# Swapping side chains on a minibinder for an antirepressor domain

The target is an antirepressor protein C-terminal domain-containing protein from Eubacteriales. All structures and binding outcomes here are predicted by computation, and none is measured.

Target sequence: MEMVDIKKLETAILYIQRIVNGNNPVNNMPLEDDAVLNNQNVTRCMSFVKDVLEEIKKNDGYIGRKPRIKKIDFPIQKLDSFEYKSDKTITKFVEQLNEMIDTSVHTKISYKIITDWLKENDYLKREYNTEIKTPATYPTEKGKNIGITAYKEKNNRGLEYIRIIYGEAAQKFIVKNMDQIINANILNR

Starting design: SFLERIKKMSISELIDLLMELVDLYQSMKESGKATRKELDKVASQIVQTAIVLIEKYEEAMNQ

Predicted starting complex, target first:
């Protein structure tokens, strides 16, 4: 993938802009009327070159498709300072974990990688609930043993749903296994 | 040949060459010692470099 240095582009654009304006590219003083660099066909050609350089600059120096900017992986060592605060939903638990890092530099943890790993390892199961007429997630017996609990609750419209709460032991278990959880997500993607 | 050489250059290298040739042209003109044929040759190289740069960019964007 070809890339042009931005400072080089800026210098070249300035040079060529001066020529397009009928000026000496070095000192910006007017060129003589009969100078080759002041010829109408030459300045038109230079104007096309300027347009090309501006497009490359607009594309951050890349010619064609830009590479995606990669964030650094979640710093698992930060979890050594994890402190249990309260029983939480998975969303609130993950929010607490992501508050421990600079998310402008590091990839955040999504709740999905945790719940997928817990399902794969028989701590959660997804089953159709005939009473509320929807699929719902439940702790297995293994999940209950580590402190995952389920409650039937109602939303603001009176519709029932299953709320999953992660206790202290469950949260610590997830933190202890975070390296496996992150690695399982990378390999399965 | 010059044309064969510049056609093998990357766009980044062509930008460098274009700026170097313009500097060379102005230096030669200011010295007063370059012949008209020598100045015309460098001017021709400037135009050729610009054209190849545009062509290479267009080729890259079509892929």
């Amino acid at each position: 993938m070809e890339m042009v240095d931005i400072k080089k582009l800026e210098t070249a654009i300035l040079y060529i802009q001066r020529i397009v304006n009928g000026n000496n590219p070095v000192n910006n003083m007017p060129l003589e009327d009969d100078a080759v660099l002041n010829n109408q066909n030459v300045t038109r050609c230079m104007s096309f070159v300027k347009d090309v350089l501006e497009e490359i600059k607009k594309n951050d120096g890349y010619i064609g498709r830009k590479p995606r900017i990669k964030k650094i992986d979640f710093p698992i060592q930060k979890l050594d300072s994890f402190e249990y605060k309260s029983d939480k939903t998975i969303t609130k638990f993950v929010e607490q974990l992501n508050e421990m890092i600079d998310t402008s530099v590091h990839t955040k943890i999504s709740y999905k990688i945790i719940t997928d790993w817990l399902k794969e390892n028989d701590y959660l199961k997804r089953e159709y609930n005939t009473e509320i007429k929807t699929p719902a997630t439940y702790p297995t017996e293994k999940g209950k043993n580590i402190g995952i609990t389920a409650y039937k609750e109602k939303n603001n419209r009176g519709l029932e749903y299953i709320r999953i709460i992660y206790g202290e032991a469950a949260q610590k278990f997830i933190v202890k296994n975070m390296d496996q959880i992150i690695n399982a997500n990378i390999l399965n993607r | 040949s010059f044309l064969e050489r510049i056609k093998k250059m990357s766009i980044s290298e062509l930008i460098d060459l274009l700026m170097e040739l313009v500097d060379l042209y102005q230096s030669m003109k200011e010295s007063g010692k370059a012949t008209r044929k020598e100045l015309d040759k460098v001017a021709s190289q400037i135009v050729q470099t610009a054209i190849v740069l545009i062509e290479k960019y267009e080729e890259a964007m079509n892929q």

The 63-residue binder lays its second and third helices against the target. Helix 2 runs from target E2 and K8, past Y15, to the loop carrying N24 and E32. Helix 3 follows a largely nonpolar track from target V36 through F48 and V52 to I63. Each trial builds on the current lead, initially this design.

## Trial 1: Y57D

Binder Y57 rests against target V52, E55, I56 and I63 and hydrogen-bonds to E55. Y57D renders the binder far less sticky in the prediction. No reliable pose emerges. Aspartate probably covers too little of the nonpolar patch and puts negative charge beside target E55.

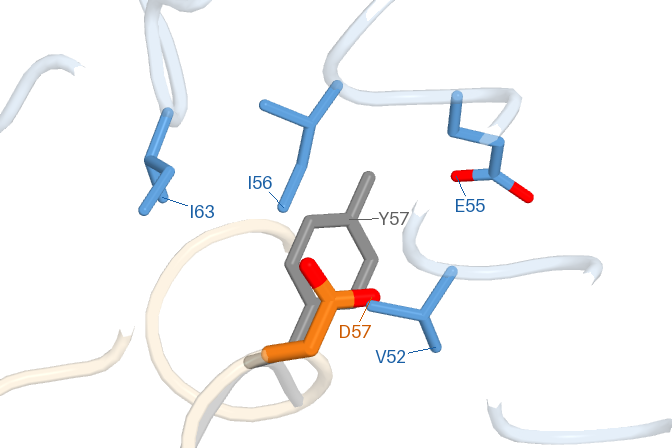
Y57D overlaid on the earlier pose, with the old side chain gray, the new one orange and target V52, E55, I56 and I63 blue. Throughout, dashed lines are the polar contacts of just the one model drawn; a bond that most other predictions lack is treated as absent in the text.

## Trial 2: Y57S

Serine replaces the same ring, keeping a hydroxyl. Here is what Y57S does: it sharply lowers predicted affinity. Placement is again uncertain. Serine is neutral, so lost bulk is a likelier shared cause than charge.

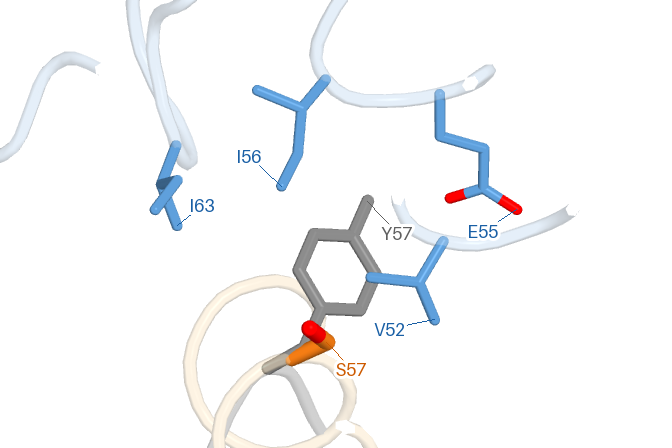
Y57S overlaid on the earlier pose, beside target V52, E55, I56 and I63.

## Trial 3: A43L

Binder A43 touches target V36. With A43L, the binder is expected to bind less readily. Leucine still meets V36, and binder E30 gains a hydrogen bond to target N24. However, binder K29 loses its salt bridge to target E32, and binder I46 leaves target L37. The longer side chain may nudge the helices out of place.

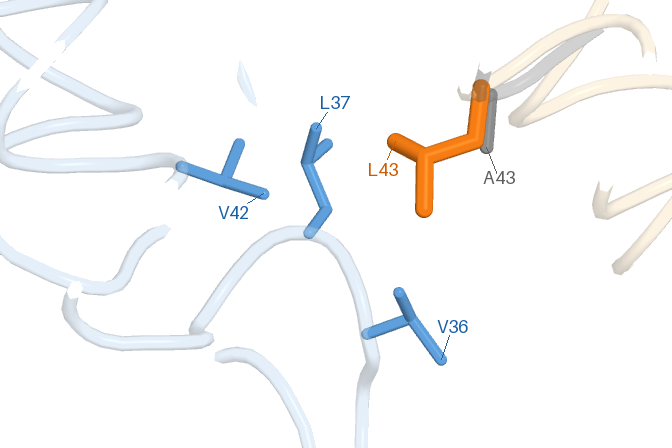
A43L with target V36, L37 and V42.

## Trial 4: D16T+L18N+A43G

Binder D16 forms a salt bridge with target K8, L18 grazes target I16, M46 and V49, and A43 meets target V36. The swaps leave the modelled binder much less sticky. T16 offers target K8 a hydrogen bond in place of the bridge, while N18 and G43 make only faint contact. Lost charge pairing and weakened helices could both contribute.

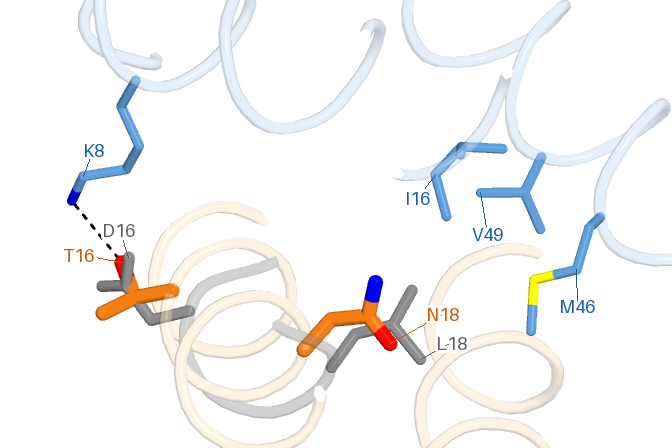
D16T and L18N with target K8, I16, M46 and V49.

## Trial 5: Y25R+A50P+L53K

Binder Y25 leans on target L37, A50 brushes target C45, M46 and V49, and L53 skims target V49 and V52. Together the swaps cut predicted affinity steeply. The complex has no dependable arrangement. Proline may disrupt helix 3, though the new charges near nonpolar surface are also suspects.

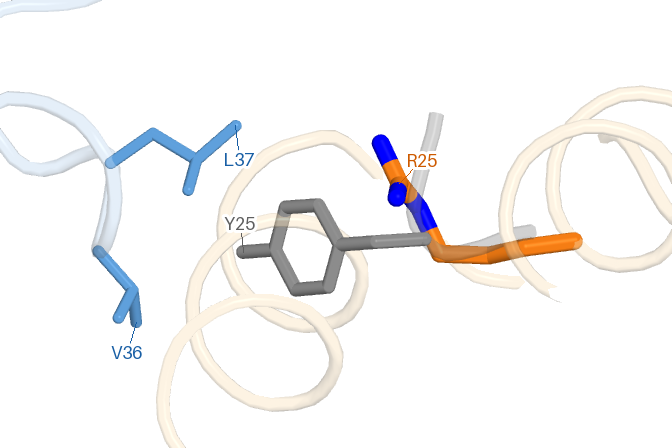
Y25R overlaid on the earlier pose, beside target V36 and L37.

## Trial 6: D23K+I54R+Y57Q

Binder D23 hydrogen-bonds to target Y15, I54 sits against target F48 and V49, and Y57 covers the patch around target V52. This variant is predicted to bind far less readily. Its position is unresolved. Losing Y57 may be enough, given the earlier single swaps, so the other changes cannot be judged separately.

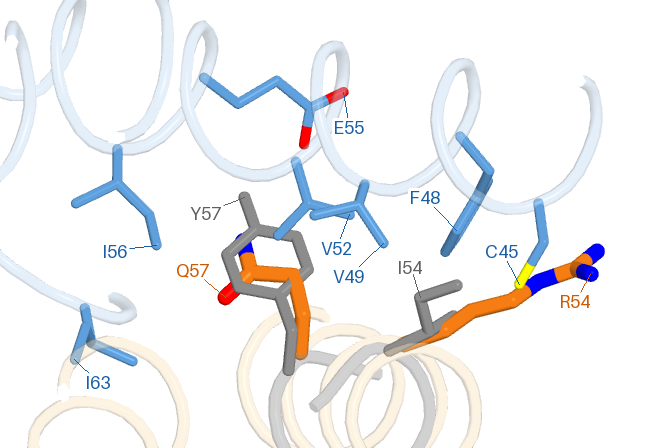
Y57Q and I54R with target C45, F48, V49, V52, E55, I56 and I63.

## Trial 7: D40E

Binder D40 has no lasting contact with the target. D40E makes the binder stickier in the model, and it becomes the current lead. E40 reaches target V36, while binder Y25 and R36 gain hydrogen bonds to the backbone of target L37 and D34, respectively. Binder A43 and I46 loosen their hold on target V36 and L37. The extra methylene plausibly helps seat this end against the loop.

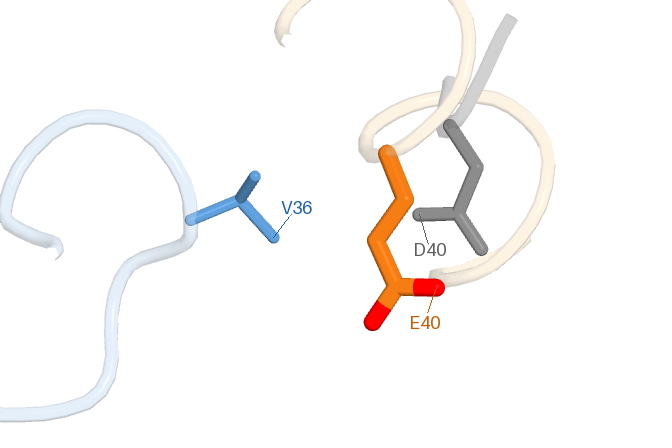
D40E with target V36.

## Trial 8: I15M

Binder I15 nestles among target V4, K8 and L53. The computed effect of I15M is a large fall in affinity. No convincing pose remains. Methionine is also nonpolar, so the site probably favors isoleucine's compact, branched shape.

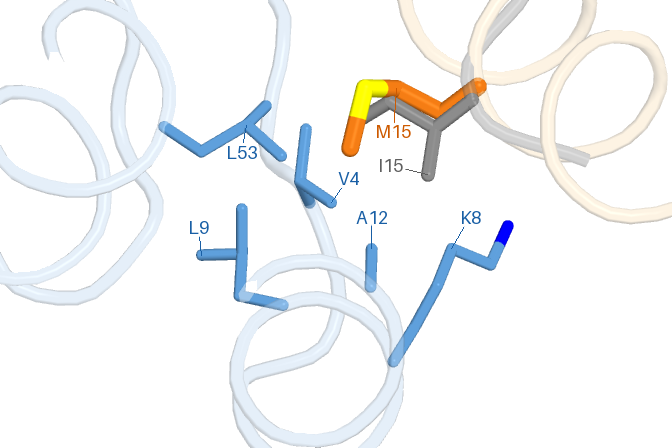
I15M overlaid on the earlier pose, beside target V4, K8, L9, A12 and L53.

## Trial 9: E40L

Binder E40 lies against target V36. With E40L, the binder is expected to bind much less readily. The model cannot place it with confidence. Nonpolar contact alone evidently does not explain this position, which may need both glutamate's reach and its polar tip.

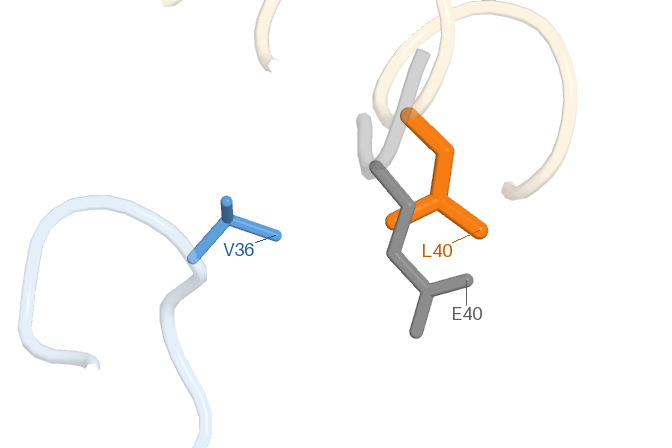
E40L with target V36.

## Trial 10: S12D

Binder S12 hydrogen-bonds to target K8 and, through a backbone link, to target E2. S12D leaves predicted stickiness about the same. D12 forms a salt bridge with K8 but loses the E2 link, perhaps an even trade. The current lead keeps serine.

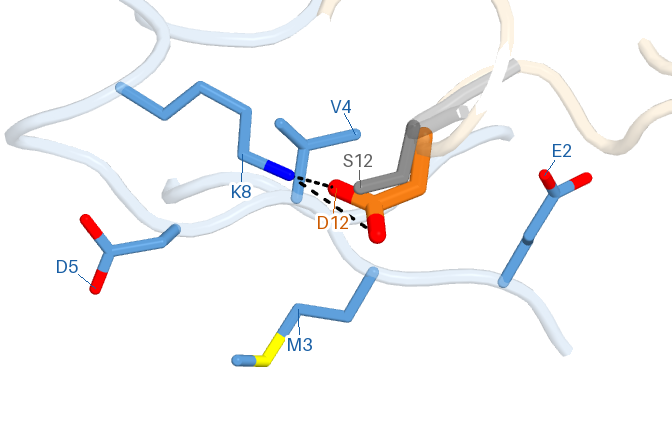
S12D with target E2, M3, V4, D5 and K8.

## Trial 11: K29E+E30M+Y57G

Binder K29 pairs with target E32, E30 grazes target N24, and Y57 covers target V52, E55, I56 and I63. The combination lowers computed affinity. The salt bridge disappears, M30 finds no steady partner, and G57 only brushes target V52. Losing the ring and reversing the charge probably both cost something. The contacts do not explain why the drop is milder than in other Y57 trials.

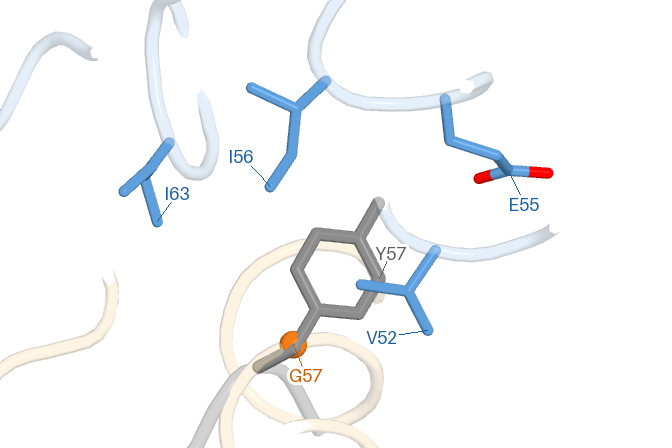
Y57G with target V52, E55, I56 and I63.

## Trial 12: D23E+V47F+A50F

Binder D23 bonds to target Y15, V47 meets target V42, and A50 lies lightly against target C45, M46 and V49. The resulting binder is predicted to bind far less readily. No trustworthy pose appears. The added rings may overcrowd the contact between helices, though neither is tested alone.

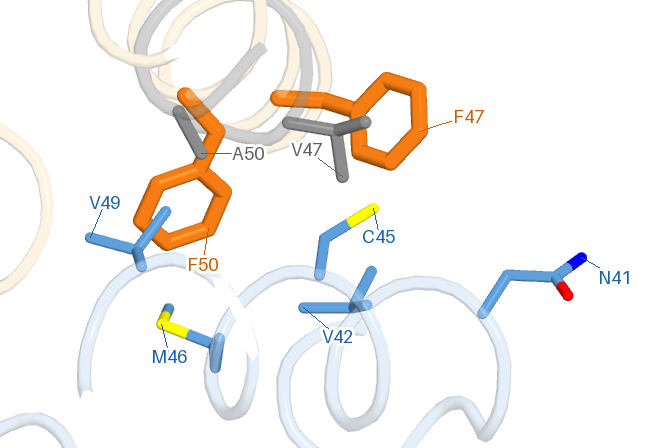
A50F and V47F with target N41, V42, C45, M46 and V49.

## Trial 13: L18Y+V22E+A43M

Binder V22 contacts target Y15, I19 and P25. Binder L18 skims target I16, M46 and V49, and A43 now just grazes target V36. These swaps render the modelled binder far less sticky. Docking becomes uncertain, possibly because E22 buries a charge or the larger Y18 and M43 crowd the interface.

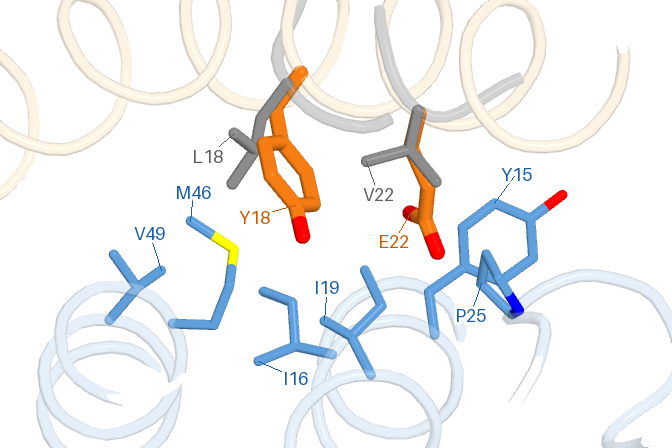
V22E and L18Y overlaid on the earlier pose, beside target Y15, I16, I19, P25, M46 and V49.

## Trial 14: I51M

Binder I51 has only glancing contact with target C45. I51M keeps predicted affinity roughly unchanged. Methionine touches C45 just as lightly, suggesting a tolerant edge position. The swap is not kept.

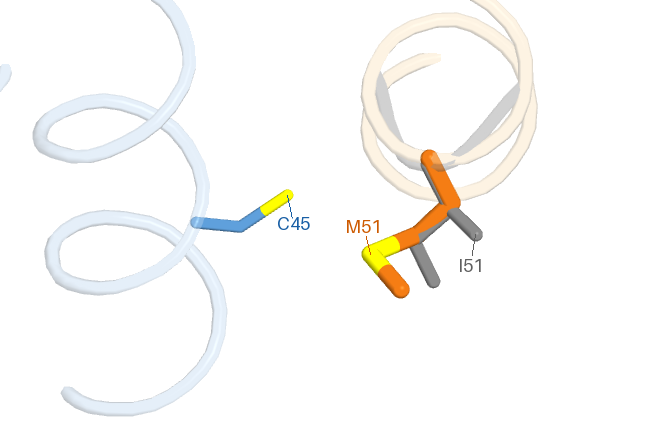
I51M with target C45.

## Trial 15: K29E+A50E+M61D

Binder K29 bridges to target E32, A50 brushes target C45, M46 and V49, and M61 rests on target G64. With these swaps, the binder is expected to bind much less readily. E29 loses the bridge, D61 drifts out of contact, and E50 presses against C45, M46 and V49. That closer contact may be costly, since it puts a carboxylate on nonpolar surface.

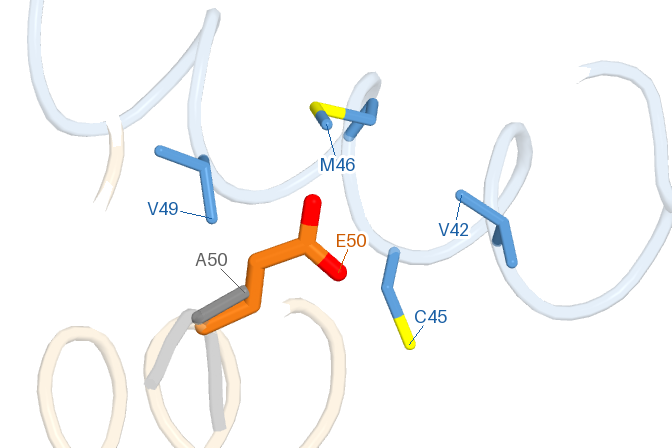
A50E with target V42, C45, M46 and V49.

## Trial 16: I11V+Q26V+A43V

Binder I11 touches target E2 and I63, Q26 lies on target P25 and V26, and A43 grazes target V36. The swaps make the binder stickier in the prediction and carry forward into the current lead.

Binder V11 keeps its backbone bond to target E2 and its contact with I63. Binder V26 adds target N24 to its neighbors, and V43 fits against target V36, L37 and V42. Binder S10 gains a hydrogen bond to target E2, while D23 loses its bond to target Y15. Valine may fill space at position 43 without leucine's longer reach, but no swap can be credited alone.

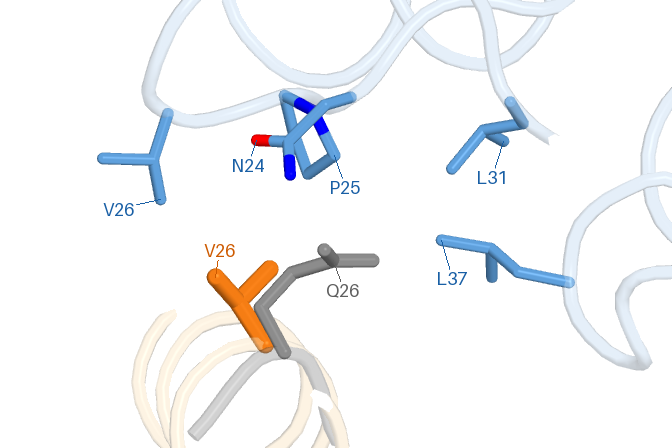
Q26V with target N24, P25, V26, L31 and L37.

## Trial 17: E4K

Binder E4, in helix 1, makes no steady target contact. E4K leaves computed affinity about where it was. Lysine also stays clear of the target, which likely explains the tolerance. Binder D23 regains its bond to target Y15 and M19 its contact with target T11, without evident benefit. The swap is not kept.

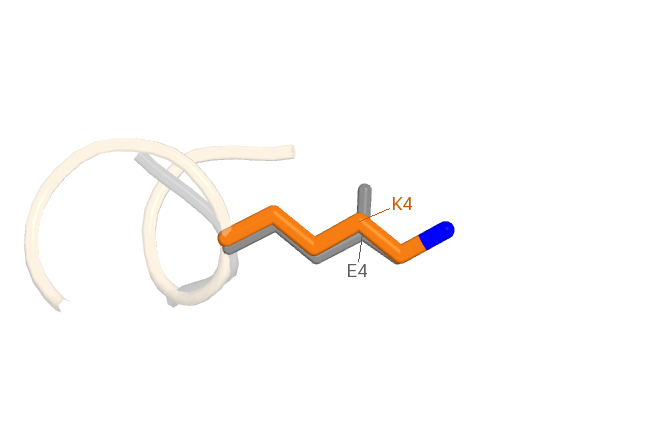
E4K, with no target residue close enough to draw.

## What this target asks of a binder

The best design carries I11V+Q26V+D40E+A43V and is predicted to bind far better than the start, with a confidently modelled interface.

Final design: SFLERIKKMSVSELIDLLMELVDLYVSMKESGKATRKELEKVVSQIVQTAIVLIEKYEEAMNQ

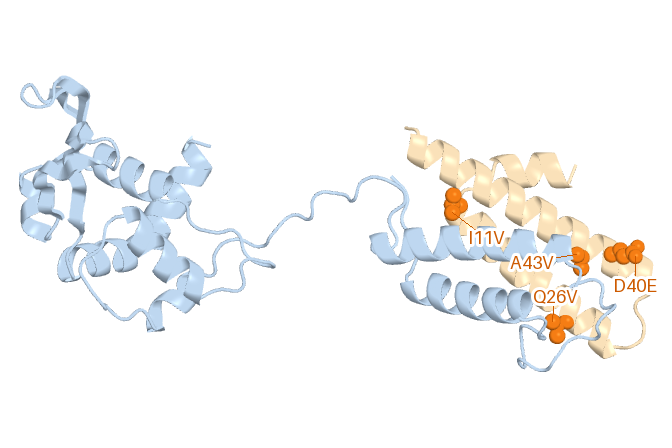
The final complex, with the target pale blue, the binder pale orange and the changed side chains as orange spheres.

The predictions most clearly favor binder Y57 over the patch around target V52, branched I15 among target V4, K8 and L53, and E40 beside target V36. Combined swaps give weaker support for valines at binder positions 11, 26 and 43, nonpolar V22, V47 and I54, and a small residue at 50. They also suggest keeping binder D16 paired with target K8 and binder K29 with target E32. Binder positions 4, 12 and 51 tolerate the swaps tried.

The predictions argue against shrinking Y57, and against methionine at 15 or leucine at 40 or 43. More tentatively, they disfavor charges facing the target's nonpolar track, and proline or added rings in the middle of helix 3.